# Substitutions in a minibinder against beta-phosphoglucomutase

Our target is beta-phosphoglucomutase from Clostridium.

Target sequence: MKKVEGCIFHLDYILSYSANSMGLKDLKRFLINLRMSDMKLAVISKNNNMLDIIKMLKIEDFFDVILNNNLDDDFKPLLLKASEKLDIPSENCVVFDSEIDGLNEAKLLNMTAIGIGTNIEPNMADKIIPNLSDVNSSILNFN

Starting minibinder: SLMIIPFILFVLIPGTSATEEVEVEAEAEGLTQSDAEDLVIDLNTILVLLKKGAPDDRIKEYVKDIKENPESLRVAKETFEEYQPEALKFFEN

Backbone model:
Amino acid sequence: MKKVEGCIFHLDYILSYSANSMGLKDLKRFLINLRMSDMKLAVISKNNNMLDIIKMLKIEDFFDVILNNNLDDDFKPLLLKASEKLDIPSENCVVFDSEIDGLNEAKLLNMTAIGIGTNIEPNMADKIIPNLSDVNSSILNFN
Amino acid sequence: SLMIIPFILFVLIPGTSATEEVEVEAEAEGLTQSDAEDLVIDLNTILVLLKKGAPDDRIKEYVKDIKENPESLRVAKETFEEYQPEALKFFEN
């Protein structure tokens, strides 16, 4: 049985679902629930303004690892870097993403993939949710 | 009947809609729905910070906004007094 210890969020795509005030409150509520369930959290982004955005939304304090861009010759994916900085094996990490490429990368790294949105085919993720409304840490229960 | 439901615990209850319960609590406490929702998030953020051992100054930043609304301040103190008394020290400054 997999024990989920860490959650990795791809910021750029989750923000599109939290652009209104209710979506941001749903995101904050979910992050709080995960922290209270002893999850370690990381956020990754290709966006150069990532840190400013996280601070403006007041979600910086929820993340143990905030990781932006590969800036040198390291060919290692950001997802793998995130799991390493969290000090959690890939098989104990869950990835939240809305893009097929990110979900595929998570699966190739032996991470559990949870797709957020309506354009994700069932085979691309281990679970698919339409948004973060009414979700909590119970979605991390895999039998 | 209008019962005080602890705002802090809404995020931890699986399978419930916190939005509807916040609406009932907001009316009972004299808060707008938006203020009550912000308060629930702020109180739970303080709990997260306490659990991770954040510096006192970081926690006080969140408390500062709560202190600016008298109804929010009263609810926060009542909630912490019942469920997390060690947080009350941040409301005495």

Every structure and outcome here is a model's prediction, and none is an experimental result.

## S1N/S34D/D65E

We begin with S1N/S34D/D65E, and predicted binding improves. On the binder's first helix, Ser34 only grazes target Lys25, whereas Asp34 forms a salt bridge with it. On the second helix, Glu65 keeps the bridge that Asp65 makes to target Lys58, and position 1 stays unengaged. Elsewhere, binder Glu37 picks up target Arg29, while binder Arg58 lets go of target Glu60. The added charge pairing may help, but we cannot separate the substitutions. This design becomes our parent, the one to build on and compare against.

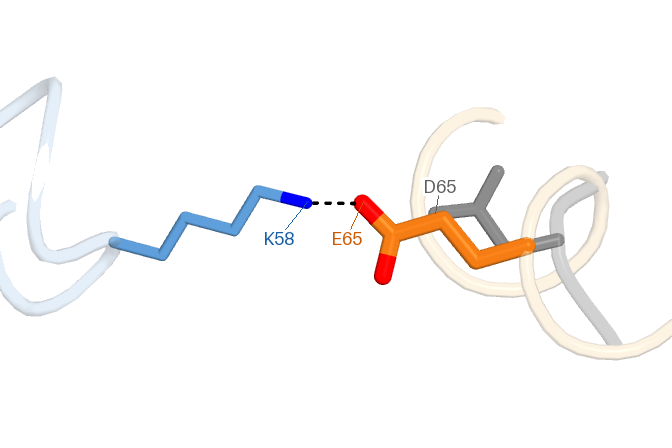
D65E beside target Lys58, with the old side chain in gray, the new one in orange and the target's residues in blue. Dashes in these pictures mark polar contacts in a single prediction; the description keeps to bonds found in a majority of the models.

## P14Q/T45I/K51R

The P14Q/T45I/K51R design shows reduced predicted binding. Loop position 14 stays at the fringe of the interface, and Ile45 rests on target Phe62 as threonine does. Arg51 keeps the lysine's salt bridge to target Asp38 and adds contact with target Met36. However, binder Glu37 and Ile41 both lose target Arg29, which may be the cost. We keep the parent.

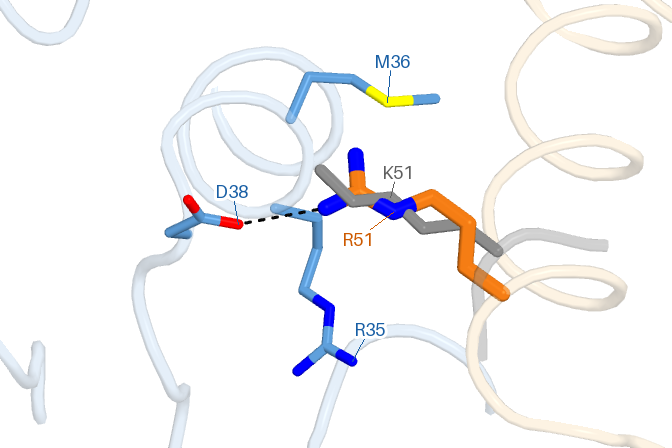
K51R with target Arg35, Met36 and Asp38.

## E65K

For E65K, the computed verdict is destabilizing for binding. The parent's Glu65 pairs with target Lys58, but lysine brings the same charge as that partner and finds no lasting contact. Binder Arg58 regains target Glu60, apparently without making up the loss, so the glutamate stays.

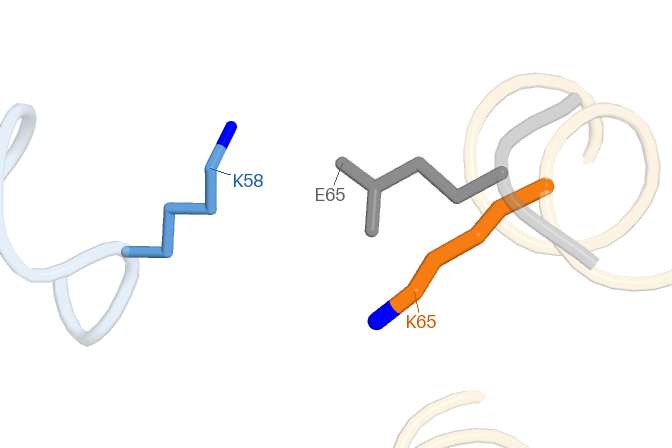
E65K with target Lys58.

## E37Y

E37Y is classed as lowering predicted affinity. Glu37, on the first helix, forms salt bridges with target Lys25 and Arg29. Tyrosine lies against Lys25 but offers no negative charge, and binder Ile41 loses its hold on that lysine. This basic patch seems to prefer an acid, and we retain Glu37.

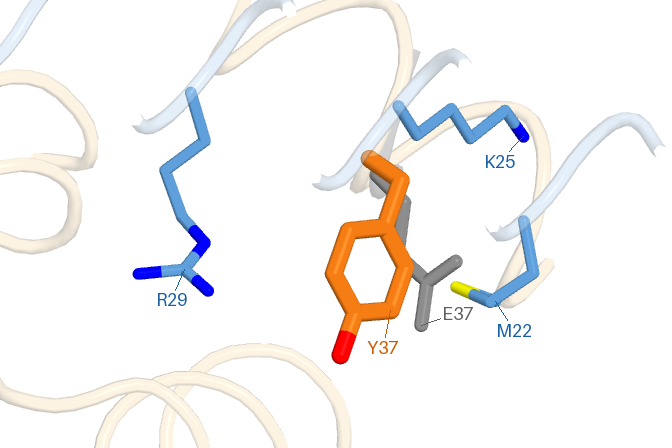
E37Y with target Met22, Lys25 and Arg29.

## D38S/V48I/E65Q

When we examine D38S/V48I/E65Q, the result is a large predicted loss relative to the parent. No reliable bound arrangement emerges, so we can only consider what is taken away. Binder Asp38 and Glu65 give up the charges that pair with target Lys25 and Lys58, and Val48, nestled against target Arg35 and Met36, grows bulkier. Any of these could contribute, and none is kept.

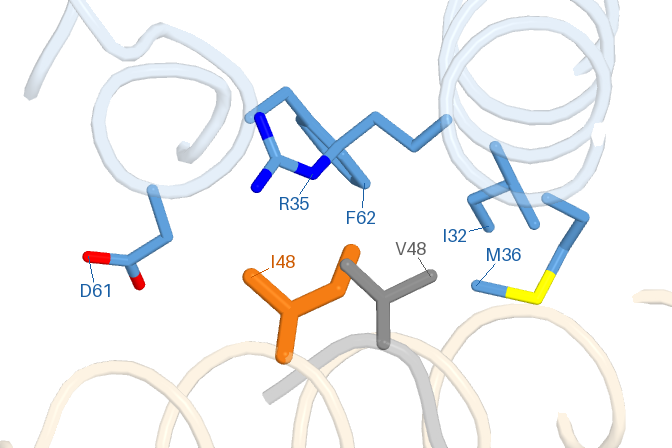
V48I with target Ile32, Arg35, Met36, Asp61 and Phe62.

## K60R

After K60R, predicted affinity is about the same. Neither side chain at this second-helix position makes lasting contact with the target, and the charge is conserved. The parent stands.

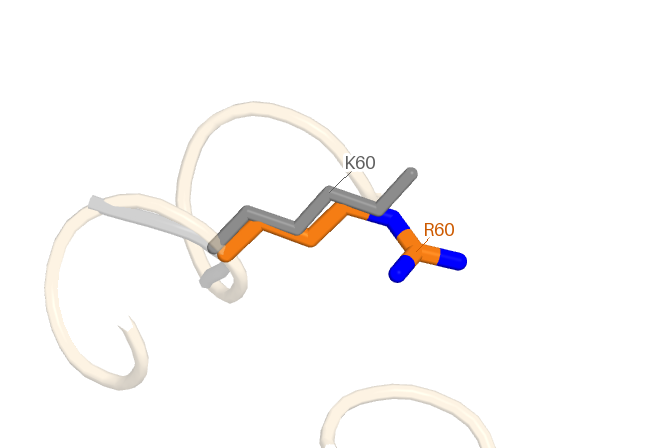
K60R, with no target residue near enough to be drawn.

## V11A

As for V11A, predicted binding is essentially unaffected. Neither valine nor alanine at this strand position steadily engages the target. Binder Arg58 recovers its bridge to target Glu60 with no evident benefit, and we stay with valine.

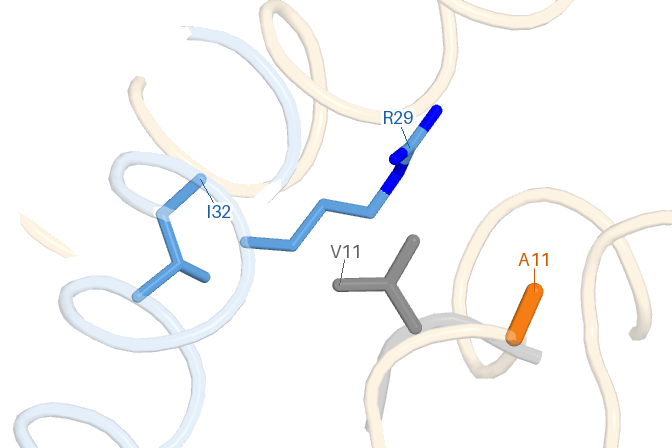
V11A with target Arg29 and Ile32.

## A36I

The A36I design shows improved predicted binding. Yet this first-helix position has no steady target contact before or after, so its own contacts cannot explain the gain. The differences lie elsewhere: binder Val11 meets target Met36, Val48 reaches target Phe62, and Asp34 adds a backbone hydrogen bond with target Lys25. Perhaps the larger hydrophobic side chain settles the helix within the binder. This is our new parent.

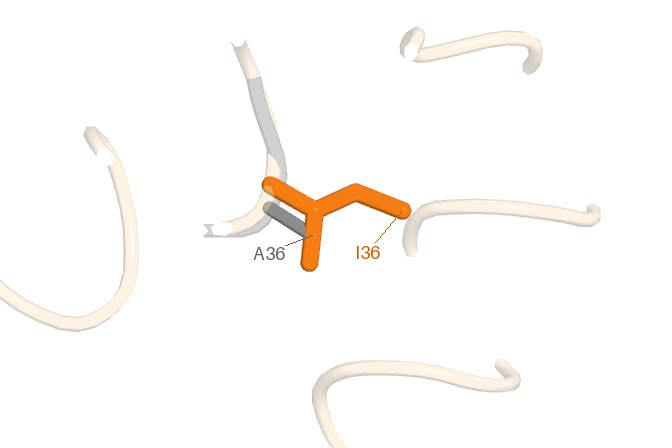
A36I, with no target residue close enough to appear.

## N1D/I41T/K52A

On N1D/I41T/K52A, the model's verdict is strongly destabilizing for binding, and it cannot place the binder with confidence. In the parent, Ile41 lies against target Lys25, Lys28 and Arg29, whose long side chains offer hydrocarbon surface, and threonine is smaller and more polar. Alanine removes the side chain of Lys52, a residue that hydrogen-bonds to the backbone of target Asp61. Those look likelier causes than the unengaged position 1, though nothing isolates them. We discard all three.

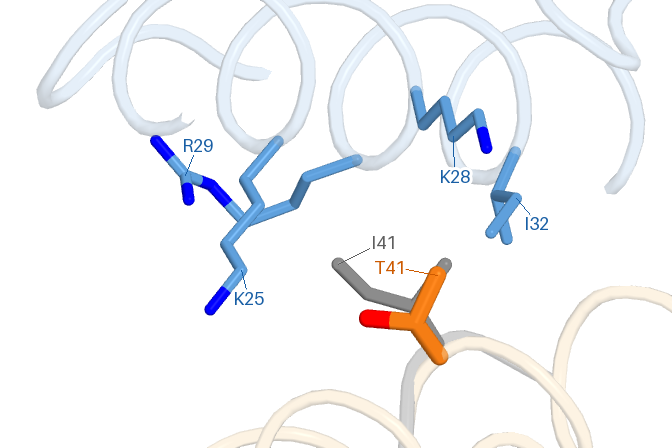
I41T with target Lys25, Lys28, Arg29 and Ile32.

## M3N/K51Y/Y62V

M3N/K51Y/Y62V is classed as sharply reducing predicted affinity, again without a trustworthy complex. Binder Met3 has no steady target contact, but Lys51 pairs with target Asp38 and leans on target Met36, while Tyr62 packs against and hydrogen-bonds to target Asp61. Tyrosine cannot supply the lysine's charge, nor valine the tyrosine's hydroxyl. Either loss might matter, and the parent stays.

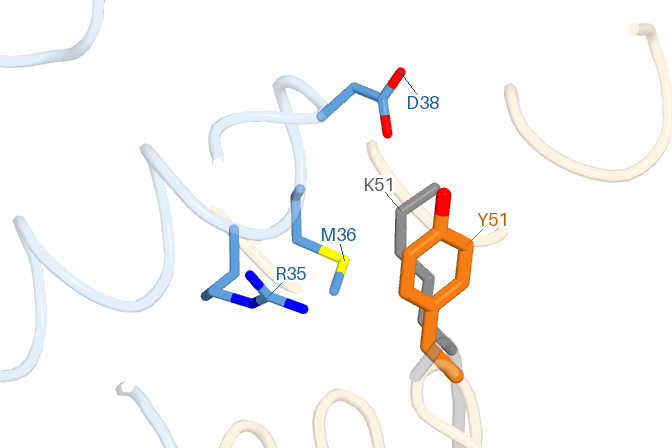
K51Y with target Arg35, Met36 and Asp38.

## R58F

Looking at binding for R58F, we find a large predicted drop from the parent. Arg58, on the second helix, forms salt bridges with target Glu60 and Asp61. Phenylalanine only rests against Asp61, and binder Tyr62 loses its hydrogen bond there. Binder Thr45 and Val11 also lose contacts, though Phe10 gains target Ile32, Asn33 and Met36. The acidic patch probably needs a positive partner, so we keep arginine.

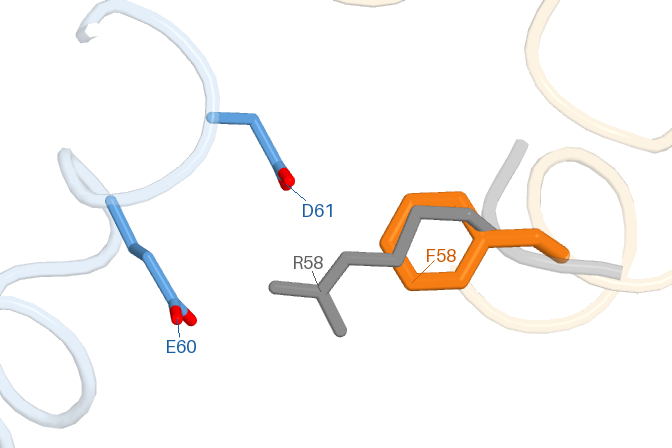
R58F with target Glu60 and Asp61.

## K52R

After K52R, predicted affinity is higher. Like lysine, arginine at this first-helix position hydrogen-bonds to the backbone of target Asp61 and sits near the like charge of target Arg35. But it also packs against Arg35 and forms a salt bridge with target Asp64. On the binder's strand, Phe10 meets target Ile32 and Met36, and Leu12 joins it on Met36 as Val11 withdraws. Closer packing may contribute, though this comparison cannot tell us which contact matters. We carry K52R forward.

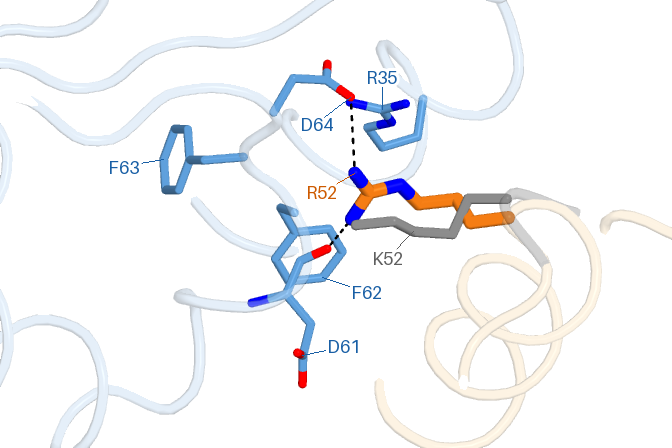
K52R with target Arg35, Asp61, Phe62, Phe63 and Asp64.

## E65D

Turning to E65D, predicted binding hardly changes. The shorter acid still pairs with target Lys58, suggesting that charge matters more than length here. Binder Arg58 loses its bridge to target Glu60 and its packing on Asp61, at no clear cost. This also hints that D65E contributes little to our first design. Glu65 remains.

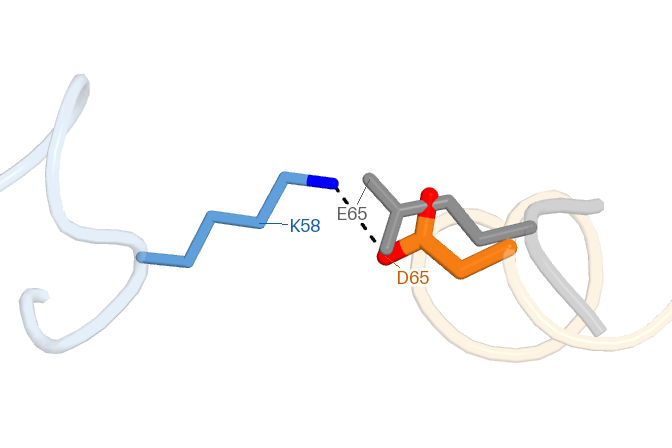
E65D with target Lys58.

## I41F/T45R/R58Y

The I41F/T45R/R58Y design shows greatly reduced predicted binding. Phe41 trades target Lys25 and Arg29 for Ile32 and Phe62, retaining Lys28. Arg45 abandons the threonine's contact with Phe62 and brings positive charge near target Lys58. Tyr58 hydrogen-bonds to target Asp61 but cannot replace the arginine's salt bridges, and binder Asp38 loses target Lys25. With several plausible causes, we blame no single substitution and keep the parent.

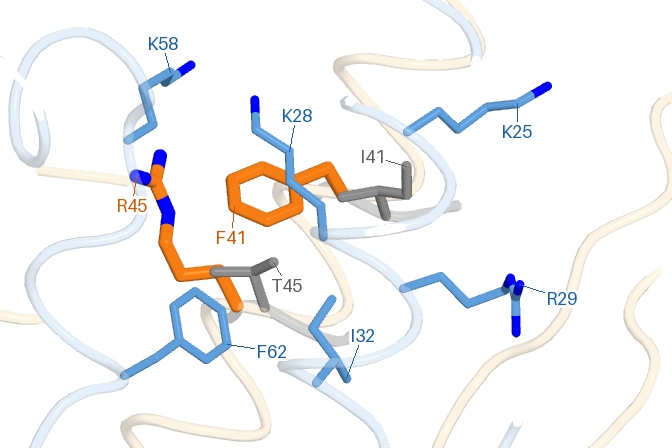
I41F/T45R with target Lys25, Lys28, Arg29, Ile32, Lys58 and Phe62.

## R58M

For R58M, the computed verdict is strongly destabilizing for binding. Methionine is long and flexible like arginine and still touches target Asp61, but the salt bridges are gone. Binder Leu49 also loses Asp61, while Leu12 and Lys51 lose target Met36. Taken with phenylalanine, this points to charge as the requirement, and Arg58 stays.

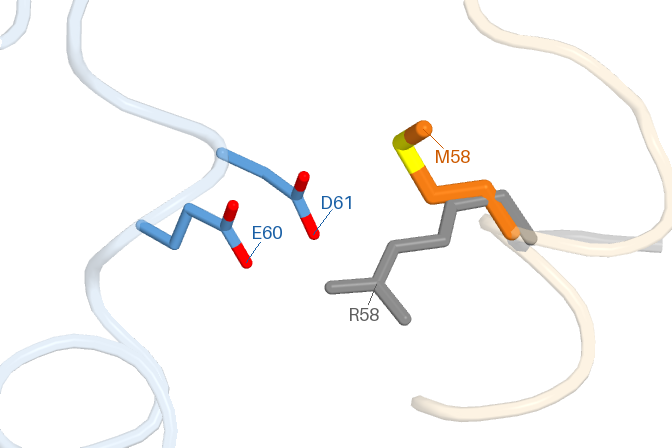
R58M with target Glu60 and Asp61.

## E37R

E37R is classed as greatly lowering predicted affinity. Arginine lies against target Met22 and Lys25, but it forfeits the glutamate's bridge to target Arg29 and faces Lys25 with a like charge. Binder Ile41 loses Arg29 as well. Tyrosine only removes the negative charge, whereas arginine reverses it, which may explain the steeper fall. We keep Glu37.

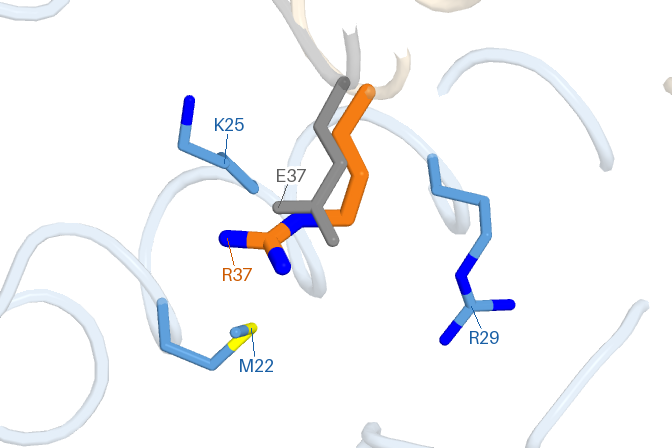
E37R with target Met22, Lys25 and Arg29.

## R52M

When we examine R52M, predicted binding is roughly level with the parent. Methionine loses the hydrogen bond to target Asp61 and the bridge to target Asp64, but it still packs against target Arg35, now without charge repulsion. That packing may be what counts, or the relief from repulsion may offset the lost polar contacts. With nothing gained, Arg52 stays.

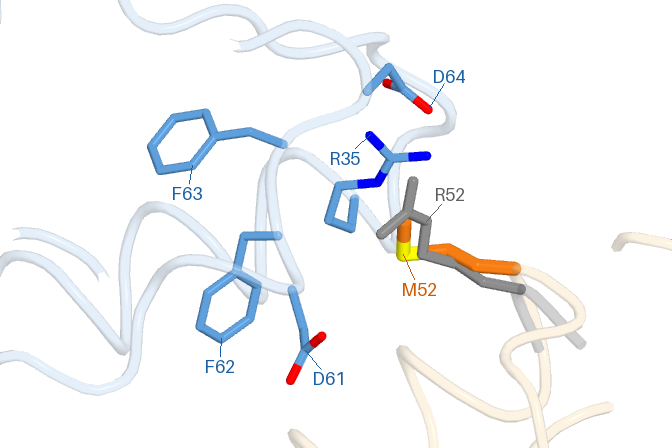
R52M with target Arg35, Asp61, Phe62, Phe63 and Asp64.

## F10D/L47I/R52S

After F10D/L47I/R52S, predicted affinity is much lower, and the binder shifts on the target. Asp10 gives up the phenylalanine's contacts with target Ile32 and Met36, a nonpolar surface ill suited to an acid. Ile47 loses the leucine's faint touch on Met36, and Ser52 is left with only a hydrogen bond to target Arg35. The bridge from binder Lys51 to target Asp38 also goes. Lost packing is a plausible cause, but we cannot apportion it, and the parent stands.

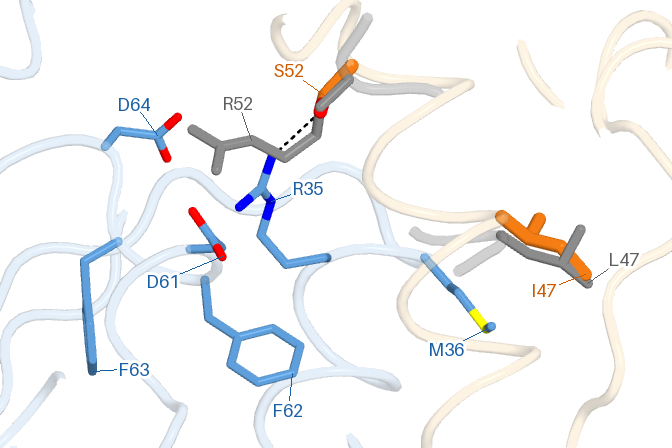
L47I/R52S with target Arg35, Met36, Asp61, Phe62, Phe63 and Asp64.

## L47M

With L47M, predicted binding is more or less unaffected. Both side chains merely brush target Met36 from the first helix. Around that methionine, binder Thr19 gains contact while Leu12 and Lys51 lose it. This seems a peripheral position, and we keep leucine.

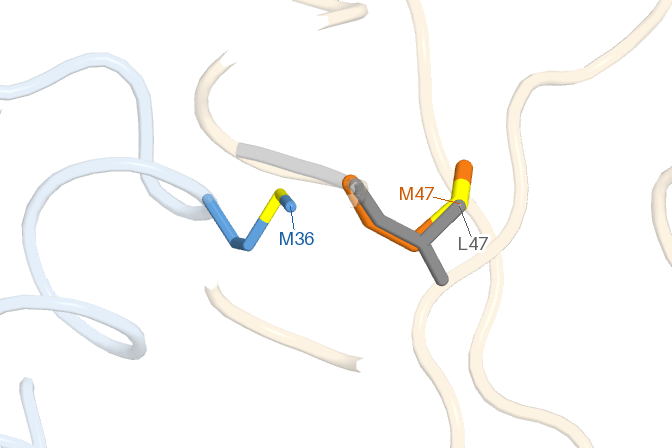
L47M with target Met36.

## What this target asks of a binder

Our best design carries S1N/S34D/A36I/K52R/D65E. Its predicted binding is far better than that of the starting design, and its interface is modelled with confidence.

Final sequence: NLMIIPFILFVLIPGTSATEEVEVEAEAEGLTQDDIEDLVIDLNTILVLLKRGAPDDRIKEYVKEIKENPESLRVAKETFEEYQPEALKFFEN

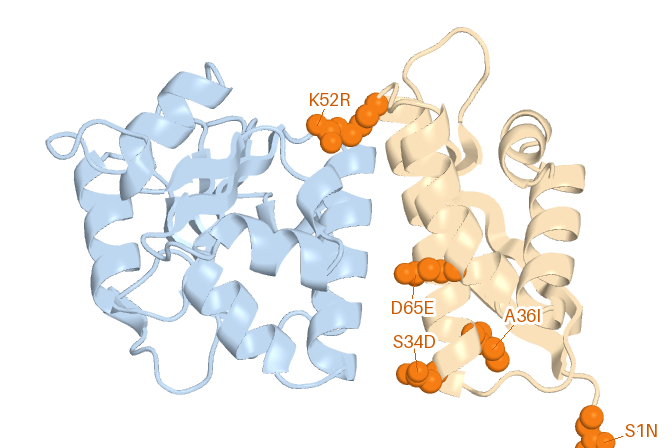
The whole final complex, with the target in pale blue, the binder in pale orange and the side chains that differ from the start as orange spheres.

The predictions favor matching charges around a nonpolar center. Binder Asp34, Glu37 and Asp38 face target Lys25 and Arg29, and either acid at binder position 65 serves target Lys58. Binder Arg58 answers target Glu60 and Asp61. Its bridge to Glu60 comes and goes, so Asp61 is probably the more important partner. Binder Tyr62 also hydrogen-bonds to Asp61, and Lys51 pairs with target Asp38, though neither is tested alone.

In the center, binder Phe10, Leu12, Asn44, Thr45 and Val48 cover target Ile32, Met36 and Phe62, while Ile41 lies along the basic side chains nearby. The models favor leaving this packing intact, although the evidence comes from combined substitutions. They also favor a long side chain at binder position 52 that lies against target Arg35, either arginine or methionine, and isoleucine over alanine at binder position 36, away from the interface.

Above all, the predictions argue against neutralizing or reversing the charge at binder position 37, putting a positive charge at 65, or replacing Arg58 with an uncharged residue, even one that still touches the target.